The target is the siderophore-interacting protein C-terminal domain-containing protein from Paracoccaceae.

Target sequence: MDIFIHEGGRTIDWAQGINDGTDPRICVGLSGPVGGGLMQADRVLMASDETGFPAAARILEGLPVKATGEVFLEAKHRTDCRYPIDALKGVKITWLARERSEDFLASALQALPQHTESKIWLAGEREDARILRDAAKASGRVKEDLRISGFWRR

Starting minibinder sequence: QSEEKIVEKDGITFTIYFEPLYIYIFAGSEEYDLELVLDEDKNTLTAIRQDDDVELIYSLSELIAEARSQ

Predicted starting complex, target first:
């Protein structure tokens, strides 16, 4: 049981609460307008901080074997970039360390123009979520392609 | 993969997976664009409808209990 610990005590602590063993932790996310459940896609652009790591891992487990895309995961420390996520052959996972001024929102925004056919997934802070959602809509993406959740506020 | 449980409220579909380490709650709507806000201290999940900023506040424990009753 490898649970990522994030300093700060925000929504990350509920995502990591398995350590006390009394109840499972609760992870939330958007399933999208046309179907319940985990995001399913042949192509993905995914980005999250620690609050979304369990959800991202679960989504990736359920993707088709042929799925392609990019995943940007931001952790506070470089040593925290080890959350167990099973990558598909066609899905590139890039770990970012906040302590090194690496930023999953900036990475997702930079990658967005190359993801015209991808479903876009983000879990993180509310303002980061709004920024990516606005950028995706401005680039012509429709709501059916977006799964963007704000789990906490600075 | 665990069996999904469906709870529908206010035009929102909550799809819930019970797994050993996590309970996953995914929310979606055919009618509304949503933003989700989790409040750890209050044990609430708030769905904010983006077109009109209506806030729908749900108890996490009540959602889970309803899903378990299926």
């Amino acid at each position: 049981m490898d649970i990522f610990i994030h300093e700060g005590g925000r929504t990350i602590d509920w995502a990591q609460g398995i350590n006390d063993g009394t109840d499972p932790r609760i992870c939330v996310g958007l399933s999208g307008p046309v179907g319940g459940g985990l995001m399913q896609a042949d192509r993905v652009l995914m980005a999250s901080d620690e609050t979304g790591f369990p959800a991202a891992a679960r989504i990736l487990e359920g993707l088709p074997v042929k799925a392609t895309g990019e995943v940007f995961l931001e952790a506070k420390h470089r040593t925290d970039c080890r959350y167990p996520i099973d990558a598909l052959k066609g899905v590139k996972i890039t770990w970012l360390a906040r302590e090194r001024s690496e930023d999953f929102l900036a990475s997702a925004l930079q990658a967005l123009p190359q993801h015209t056919e991808s479903k876009i997934w983000l879990a993180g802070e509310r303002e980061d979520a709004r920024i990516l959602r606005d950028a995706a809509k401005a680039s012509g993406r429709v709501k059916e392609d977006l799964r963007i959740s704000g789990f906490w506020r600075r | 993969q665990s069996e999904e449980k469906i709870v529908e409220k206010d035009g929102i579909t909550f799809t819930i997976y019970f797994e050993p380490l996590y309970i996953y709650i995914f929310a979606g709507s055919e009618e509304y664009d949503l933003e989700l806000v989790l409040d750890e201290d209050k044990n609430t999940l708030t769905a904010i409808r983006q077109d009109d900023d209506v806030e729908l506040i749900y108890s996490l424990s009540e959602l889970i209990a309803e899903a378990r009753s299926q």

All structures described here, and every gain, loss or lack of effect, were computed rather than measured.

## Candidate 1: L21D and E40D

Placing aspartate at two binder loop positions, L21D and E40D, had a neutral predicted effect. Neither this candidate nor the starting sequence could be placed reliably on the target, so there were no contacts to interpret. The starting sequence remained the working design.

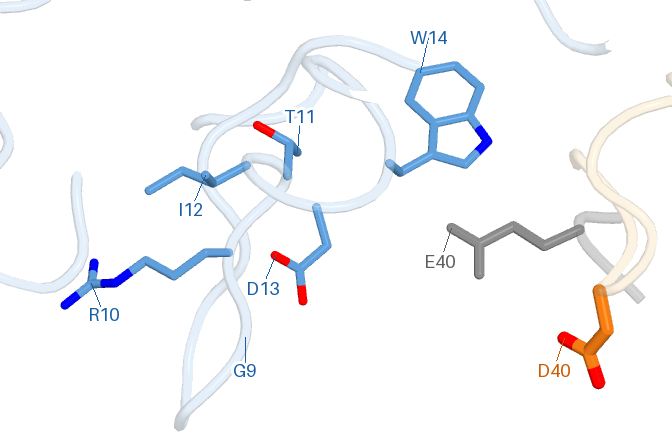
E40D with target G9 through W14, showing the old side chain in gray, the new one in orange and target residues in blue. These views use one predicted model apiece and draw its polar contacts as dashes; the text counts only contacts that most of the models share.

## Candidate 2: A27H and G28T

With A27H and G28T in the binder's third strand, the candidate scored below the working design and was dropped. Both swaps added bulk where there had been very little, but the binding mode was still uncertain and offered no structural explanation.

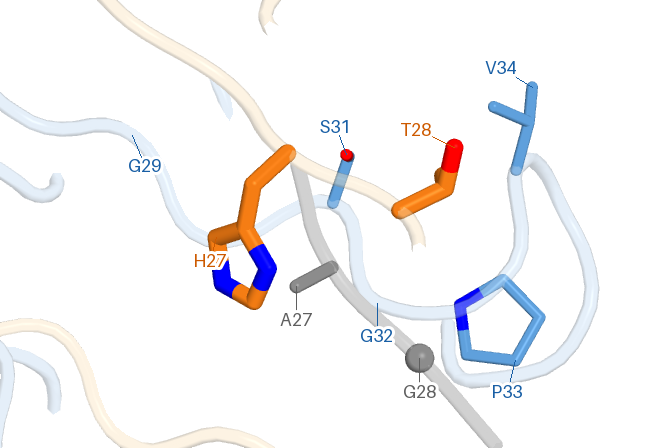
A27H and G28T with target G29 and S31 through V34.

## Candidate 3: L36F and V37H

L36F and V37H, which put aromatic rings on the binder's fourth strand, scored about level with the working design. Again no dependable pose emerged, and neither swap was kept.

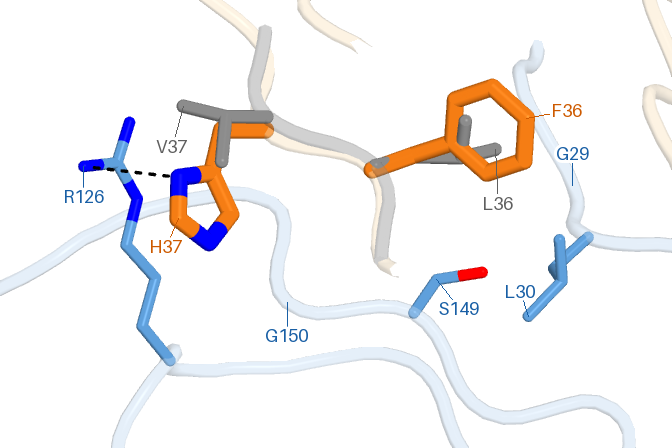
L36F and V37H with target G29, L30, R126, S149 and G150.

## Candidate 4: E35D

E35D shortened an acidic side chain on the binder's fourth strand, and the modelled interaction got stronger. A defined pose now appeared. Binder D35 formed salt bridges with the target's helical residues R126 and R133, lay against R126 and G150, and hydrogen-bonded to the G150 backbone. Since the charge was unchanged, the shorter reach probably suited this basic site better. This became the working design.

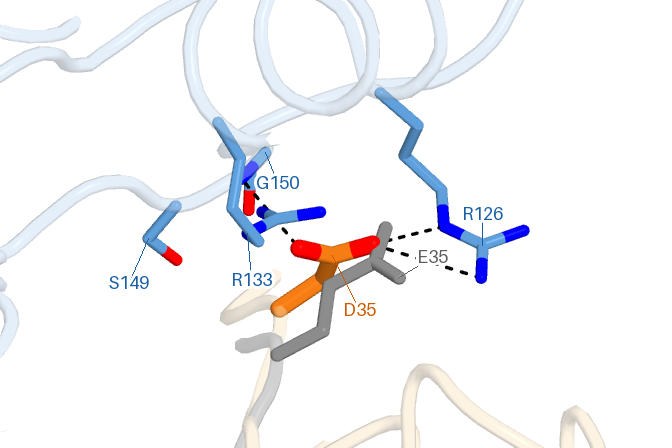
E35D with target R126, R133, S149 and G150.

## Candidate 5: S29Q and E30F

The predicted effect of the binder loop swaps S29Q and E30F was negative, and they were discarded. S29 had grazed target G32 and P33, whereas Q29 made no lasting contact. E30 had rested against target P33 and V34, which F30 only brushed despite being more hydrophobic. Binder E19 also lost its contact with target R58. The larger pair may have fitted this target loop poorly, though neither swap can be singled out.

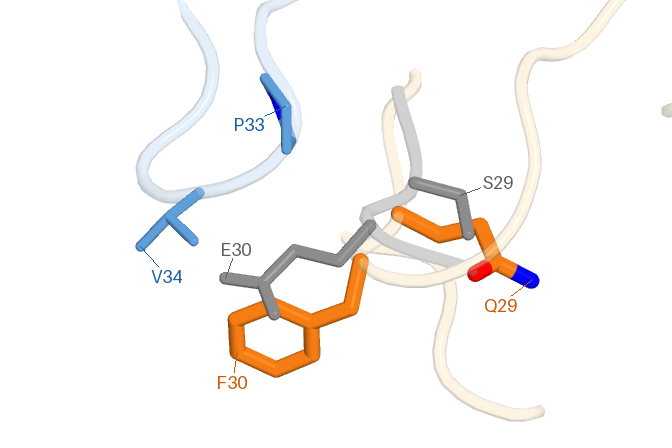
S29Q and E30F with target P33 and V34.

## Candidate 6: S61T

Adding a methyl group on the binder's helix through S61T left the modelled interaction essentially unchanged. S61 had no persistent partner, and T61 only skimmed target W14, as one might expect at the margin of an interface. The working design kept serine.

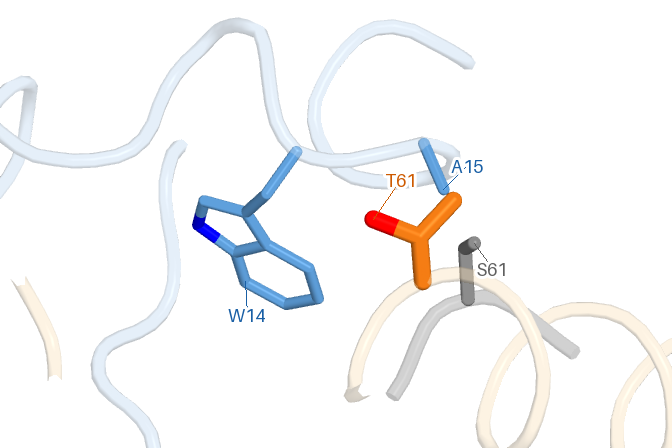
S61T with target W14 and A15.

## Candidate 7: E40W

E40W, in a binder loop, was expected neither to enhance nor to reduce affinity. Tryptophan kept the glutamate's contact with target I26 but lost its hydrogen bond to that residue's backbone. Elsewhere, new packing against target V28 and L30 came with the loss of other hydrogen bonds, and these changes may have cancelled out. E40 stayed.

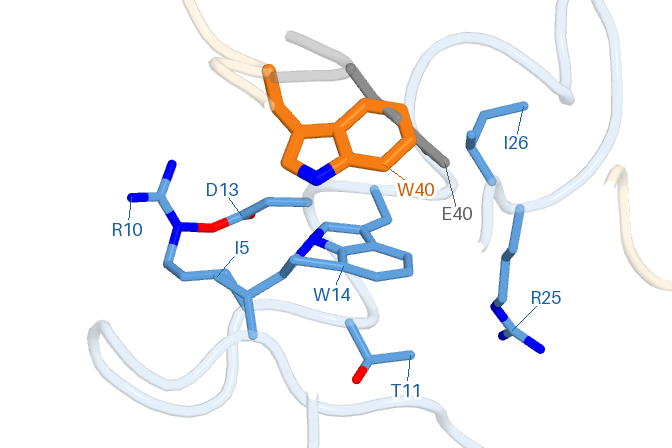
E40W with target residues including W14, R25 and I26.

## Candidate 8: L34H and D35L

L34H and D35L together, on the binder's fourth strand, weakened the modelled interaction. The pose moved, and L35 lay against target R130 and I148 without the aspartate's salt bridges or its hydrogen bond to G150. H34 made only glancing contact with target L30 and I148, where the L34 backbone had bonded to S149. Removing an acid from among arginines is a plausible cause, but the histidine could also have contributed. Both swaps were rejected.

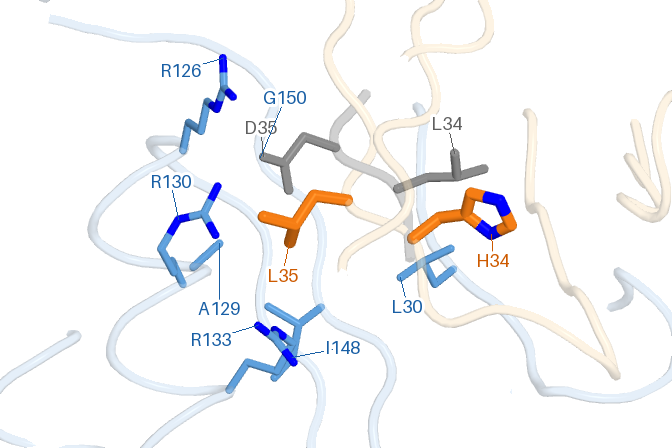
L34H and D35L with target residues including L30, R126, R130, R133 and I148.

## Candidate 9: D35N

D35N, which removed the charge while nearly preserving the shape, scored below the working design. Binder N35 still hydrogen-bonded to target R133 and the G150 backbone, but the salt bridges to R126 and R133 were gone. Binder I48 also lost its contact with target R126. Hydrogen bonding alone seemed unable to replace a carboxylate here, and D35 was retained.

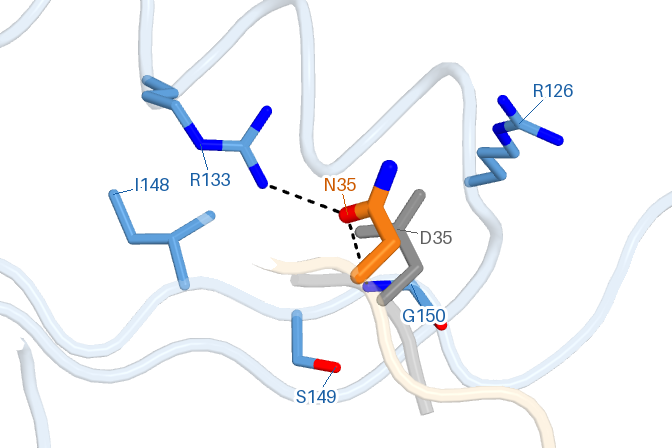
D35N with target R126, R133 and I148 through G150.

## Candidate 10: F26T

Trading a ring for a small polar side chain on the binder's third strand, F26T, made little predicted difference. F26 had covered target G29, G37 and L38, while T26 met G29 and S31 in a shifted pose. Binder Y24 gained contact with target G29, so the rearrangement may have compensated for the missing ring. The swap was not carried forward.

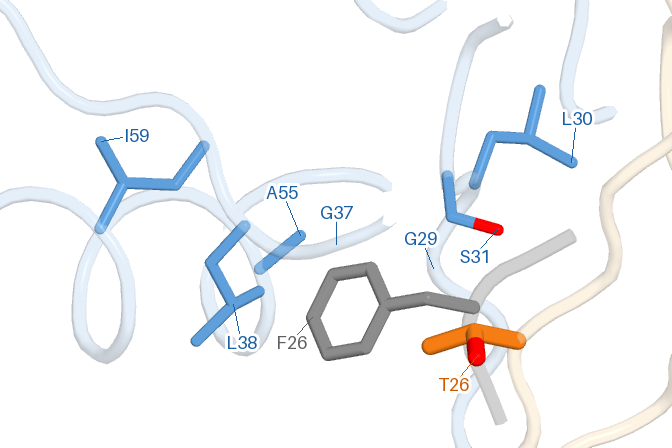
F26T with target residues including G29, S31, G37 and L38.

## Candidate 11: R49W

On the binder's fifth strand, R49W was expected to reduce affinity and was set aside. Neither arginine nor tryptophan engaged the target consistently, and the only change elsewhere was a new contact between binder Y22 and target C27. The contacts do not explain the decline.

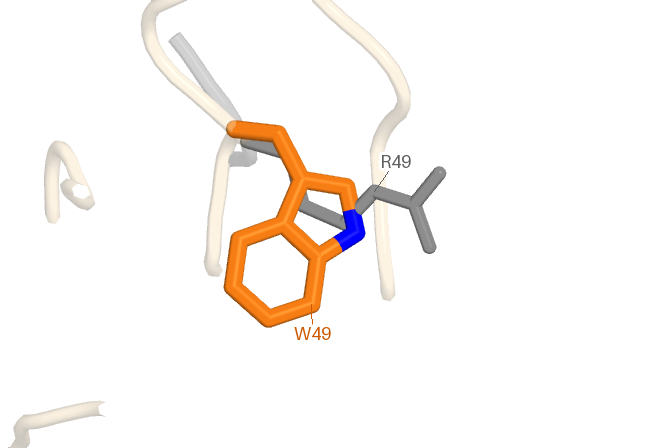
R49W, with no target residue near enough to be drawn.

## Candidate 12: L36I and V37I

With L36I and V37I on the binder's fourth strand, the modelled interaction got much stronger. Position 36 kept its backbone pairing with target G150, while its side chain moved from G29 and L30 to S31. V37 had scarcely reached target F151 and W152, but the longer I37 settled against W152 and R153. Binder F26 also gained contact with target L30.

Isoleucine is β-branched and well suited to strands, and the extra carbon at 37 plausibly improved the fit against the tryptophan. This comparison alone could not divide the credit. Both swaps joined E35D in the working design.

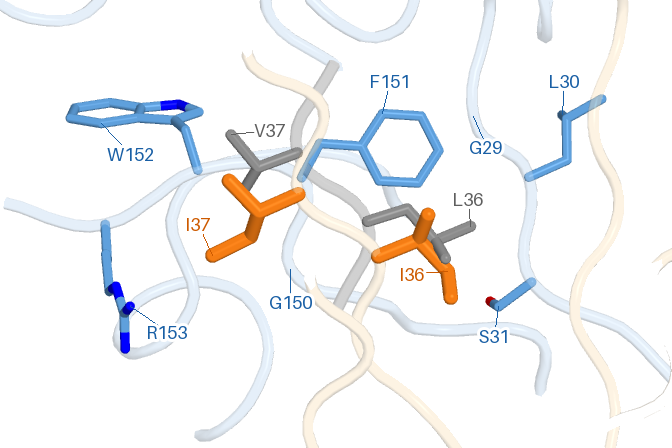
L36I and V37I with target G29 through S31 and G150 through R153.

## Candidate 13: I25Y and L60I

Combining I25Y on the binder's third strand with L60I on its helix had a negative predicted effect. The I25 backbone had paired with target V28 and L30, whereas Y25 paired with C27 and G29 and leaned on I26. Binder position 60 likewise moved from target C27 to I26. This looked like a slip of one residue along the target strand, which may have been unfavorable whichever swap caused it. Neither was adopted.

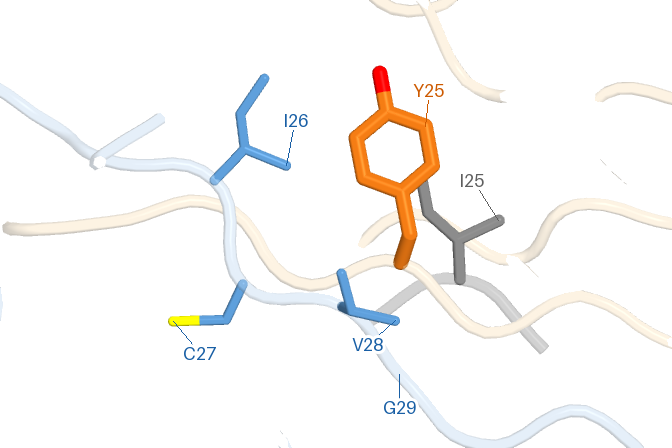
I25Y with target I26 through G29.

## Candidate 14: I36L

The reversion I36L scored about the same as the working design. Binder L36 returned to target G29 and L30, kept the backbone pairing with G150 and added a backbone hydrogen bond to S149. Because I37 was still present, this pointed to V37I as the main source of the large gain in candidate 12. The working design kept I36.

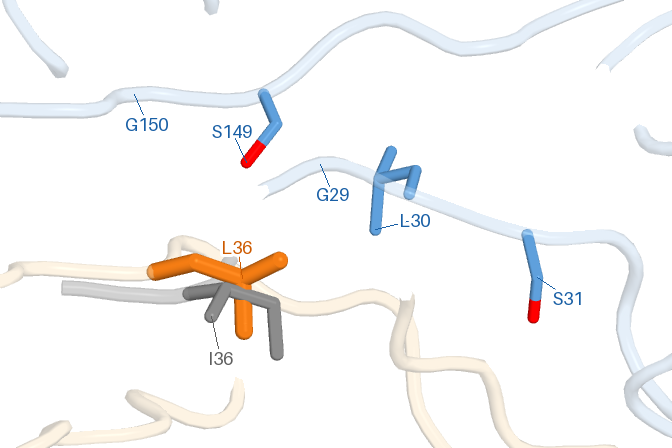
I36L with target G29, L30, S31, S149 and G150.

## Candidate 15: Y24F

Y24F removed a hydroxyl from the binder's third strand and was expected to enhance affinity. The ring held its contacts with target V28, L30 and R58 and now also reached P54. Nearby, binder Y22 gained a hydrogen bond to target Y83, and the backbone of binder L21 switched partners from target R25 to I26. The largely nonpolar patch between the target's strand and helix probably suited a plain phenyl ring better. F24 entered the working design.

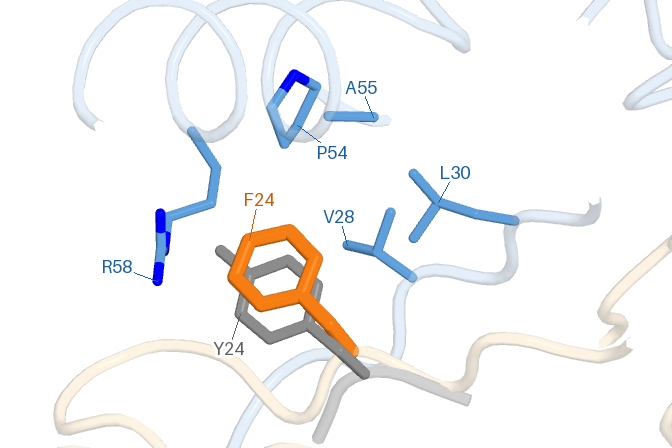
Y24F with target V28, L30, P54, A55 and R58.

## Candidate 16: L34I and D35E

The fourth-strand pair L34I and D35E scored far below the working design. The binder shifted, and E35 formed a salt bridge with target R153 in place of the aspartate's links to R126, R133 and G150. I34 touched target L30 but lacked the backbone hydrogen bond that L34 had made to S31. Together with candidate 4, this suggested that glutamate was too long for the site, although L34I may share the blame. Both were dropped.

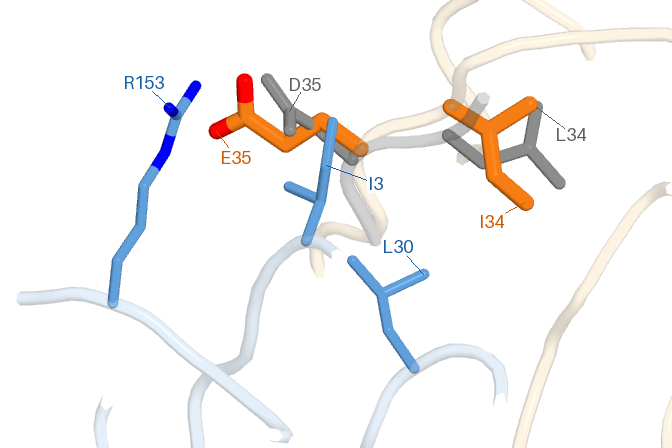
L34I and D35E with target I3, L30 and R153, the old binder superimposed on the new pose.

## Candidate 17: L21G

The modelled interaction became much weaker with the binder loop swap L21G. L21 had engaged the target through its backbone, bonding to I26, and G21 bonded to R25 instead as the pose changed. Binder E19 lost contact with target R58, and binder Y22 with target I26 and V28. Glycine's flexibility may have loosened the turn that positioned these neighbors. Leucine stayed.

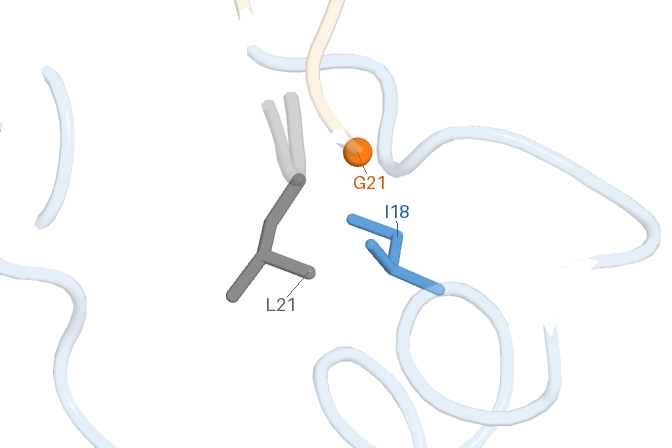
L21G with target I18, the old binder overlaid on the new pose.

## Candidate 18: Q50W

For Q50W, in the loop after the binder's fifth strand, the predicted effect was negative. Q50 had hydrogen-bonded to target R133 and the I148 backbone. W50 spread across target A129, R130, R133 and I148 without those bonds, and the binder was displaced. Broader packing apparently did not repay the loss of well-placed polar contacts, and the working design kept glutamine.

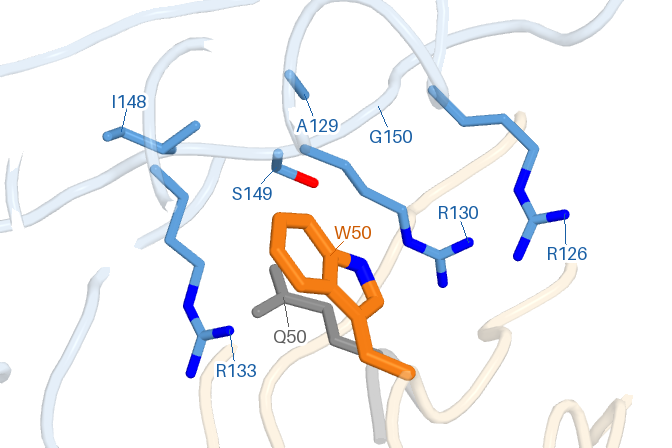
Q50W with target residues including A129, R130, R133 and I148.

## Candidate 19: Y22E

Introducing an acid on the binder's third strand with Y22E weakened the modelled interaction. Y22 had nestled against target I26, V28 and P54 while hydrogen-bonding to Y83. In an altered pose, E22 kept a bond to Y83, touched target C27 and formed a salt bridge with R25, but lost the ring's packing. That nonpolar contact seemed to be worth more than the new charge pair, and the swap was rejected.

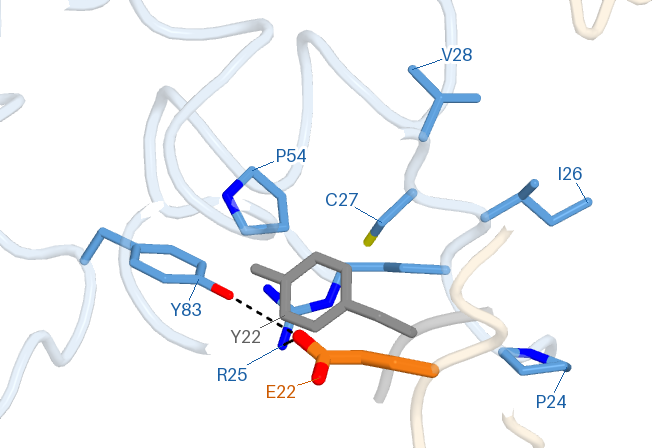
Y22E with target P24 through V28, P54 and Y83.

## The resulting design

The best design overall was candidate 15, which carried Y24F, E35D, L36I and V37I. It scored far above the starting sequence, and its interface was predicted with confidence.

Final sequence: QSEEKIVEKDGITFTIYFEPLYIFIFAGSEEYDLDIILDEDKNTLTAIRQDDDVELIYSLSELIAEARSQ

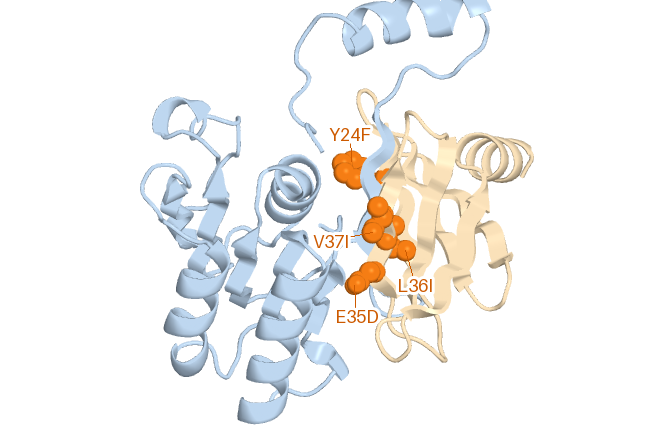
The final complex, with the target in pale blue, the binder in pale orange and side chains that differ from the start as orange spheres.

## What this target wants from a binder

The predictions favor a binder that pairs its backbone with the target's strands. Binder L21, I23, I25 and A27 ran along target I26 to G32, while binder I36 paired with target G150. On that framework, they favor nonpolar packing from binder positions 22, 24 and 37: tyrosine at 22 beside target I26, V28 and Y83, phenylalanine at 24 against V28, L30 and P54, and isoleucine at 37 against W152 and R153. Either leucine or isoleucine served at 36.

At the target's basic patch, the predictions favor a short acid, aspartate, at binder position 35 to bridge target R126 and R133, with a hydrogen-bonding glutamine at binder position 50. Binder E19, D33, D53 and E55 made further salt bridges, although they were never varied. Positions 26, 40 and 61 tolerated the swaps tried without benefit.

The models argue against neutralizing or lengthening binder D35, placing glycine at 21, replacing the ring at 22 with an acid, or introducing tryptophan at 49 or 50. An added salt bridge or a wider contact was generally no predicted advantage when it came with a disturbed strand pairing.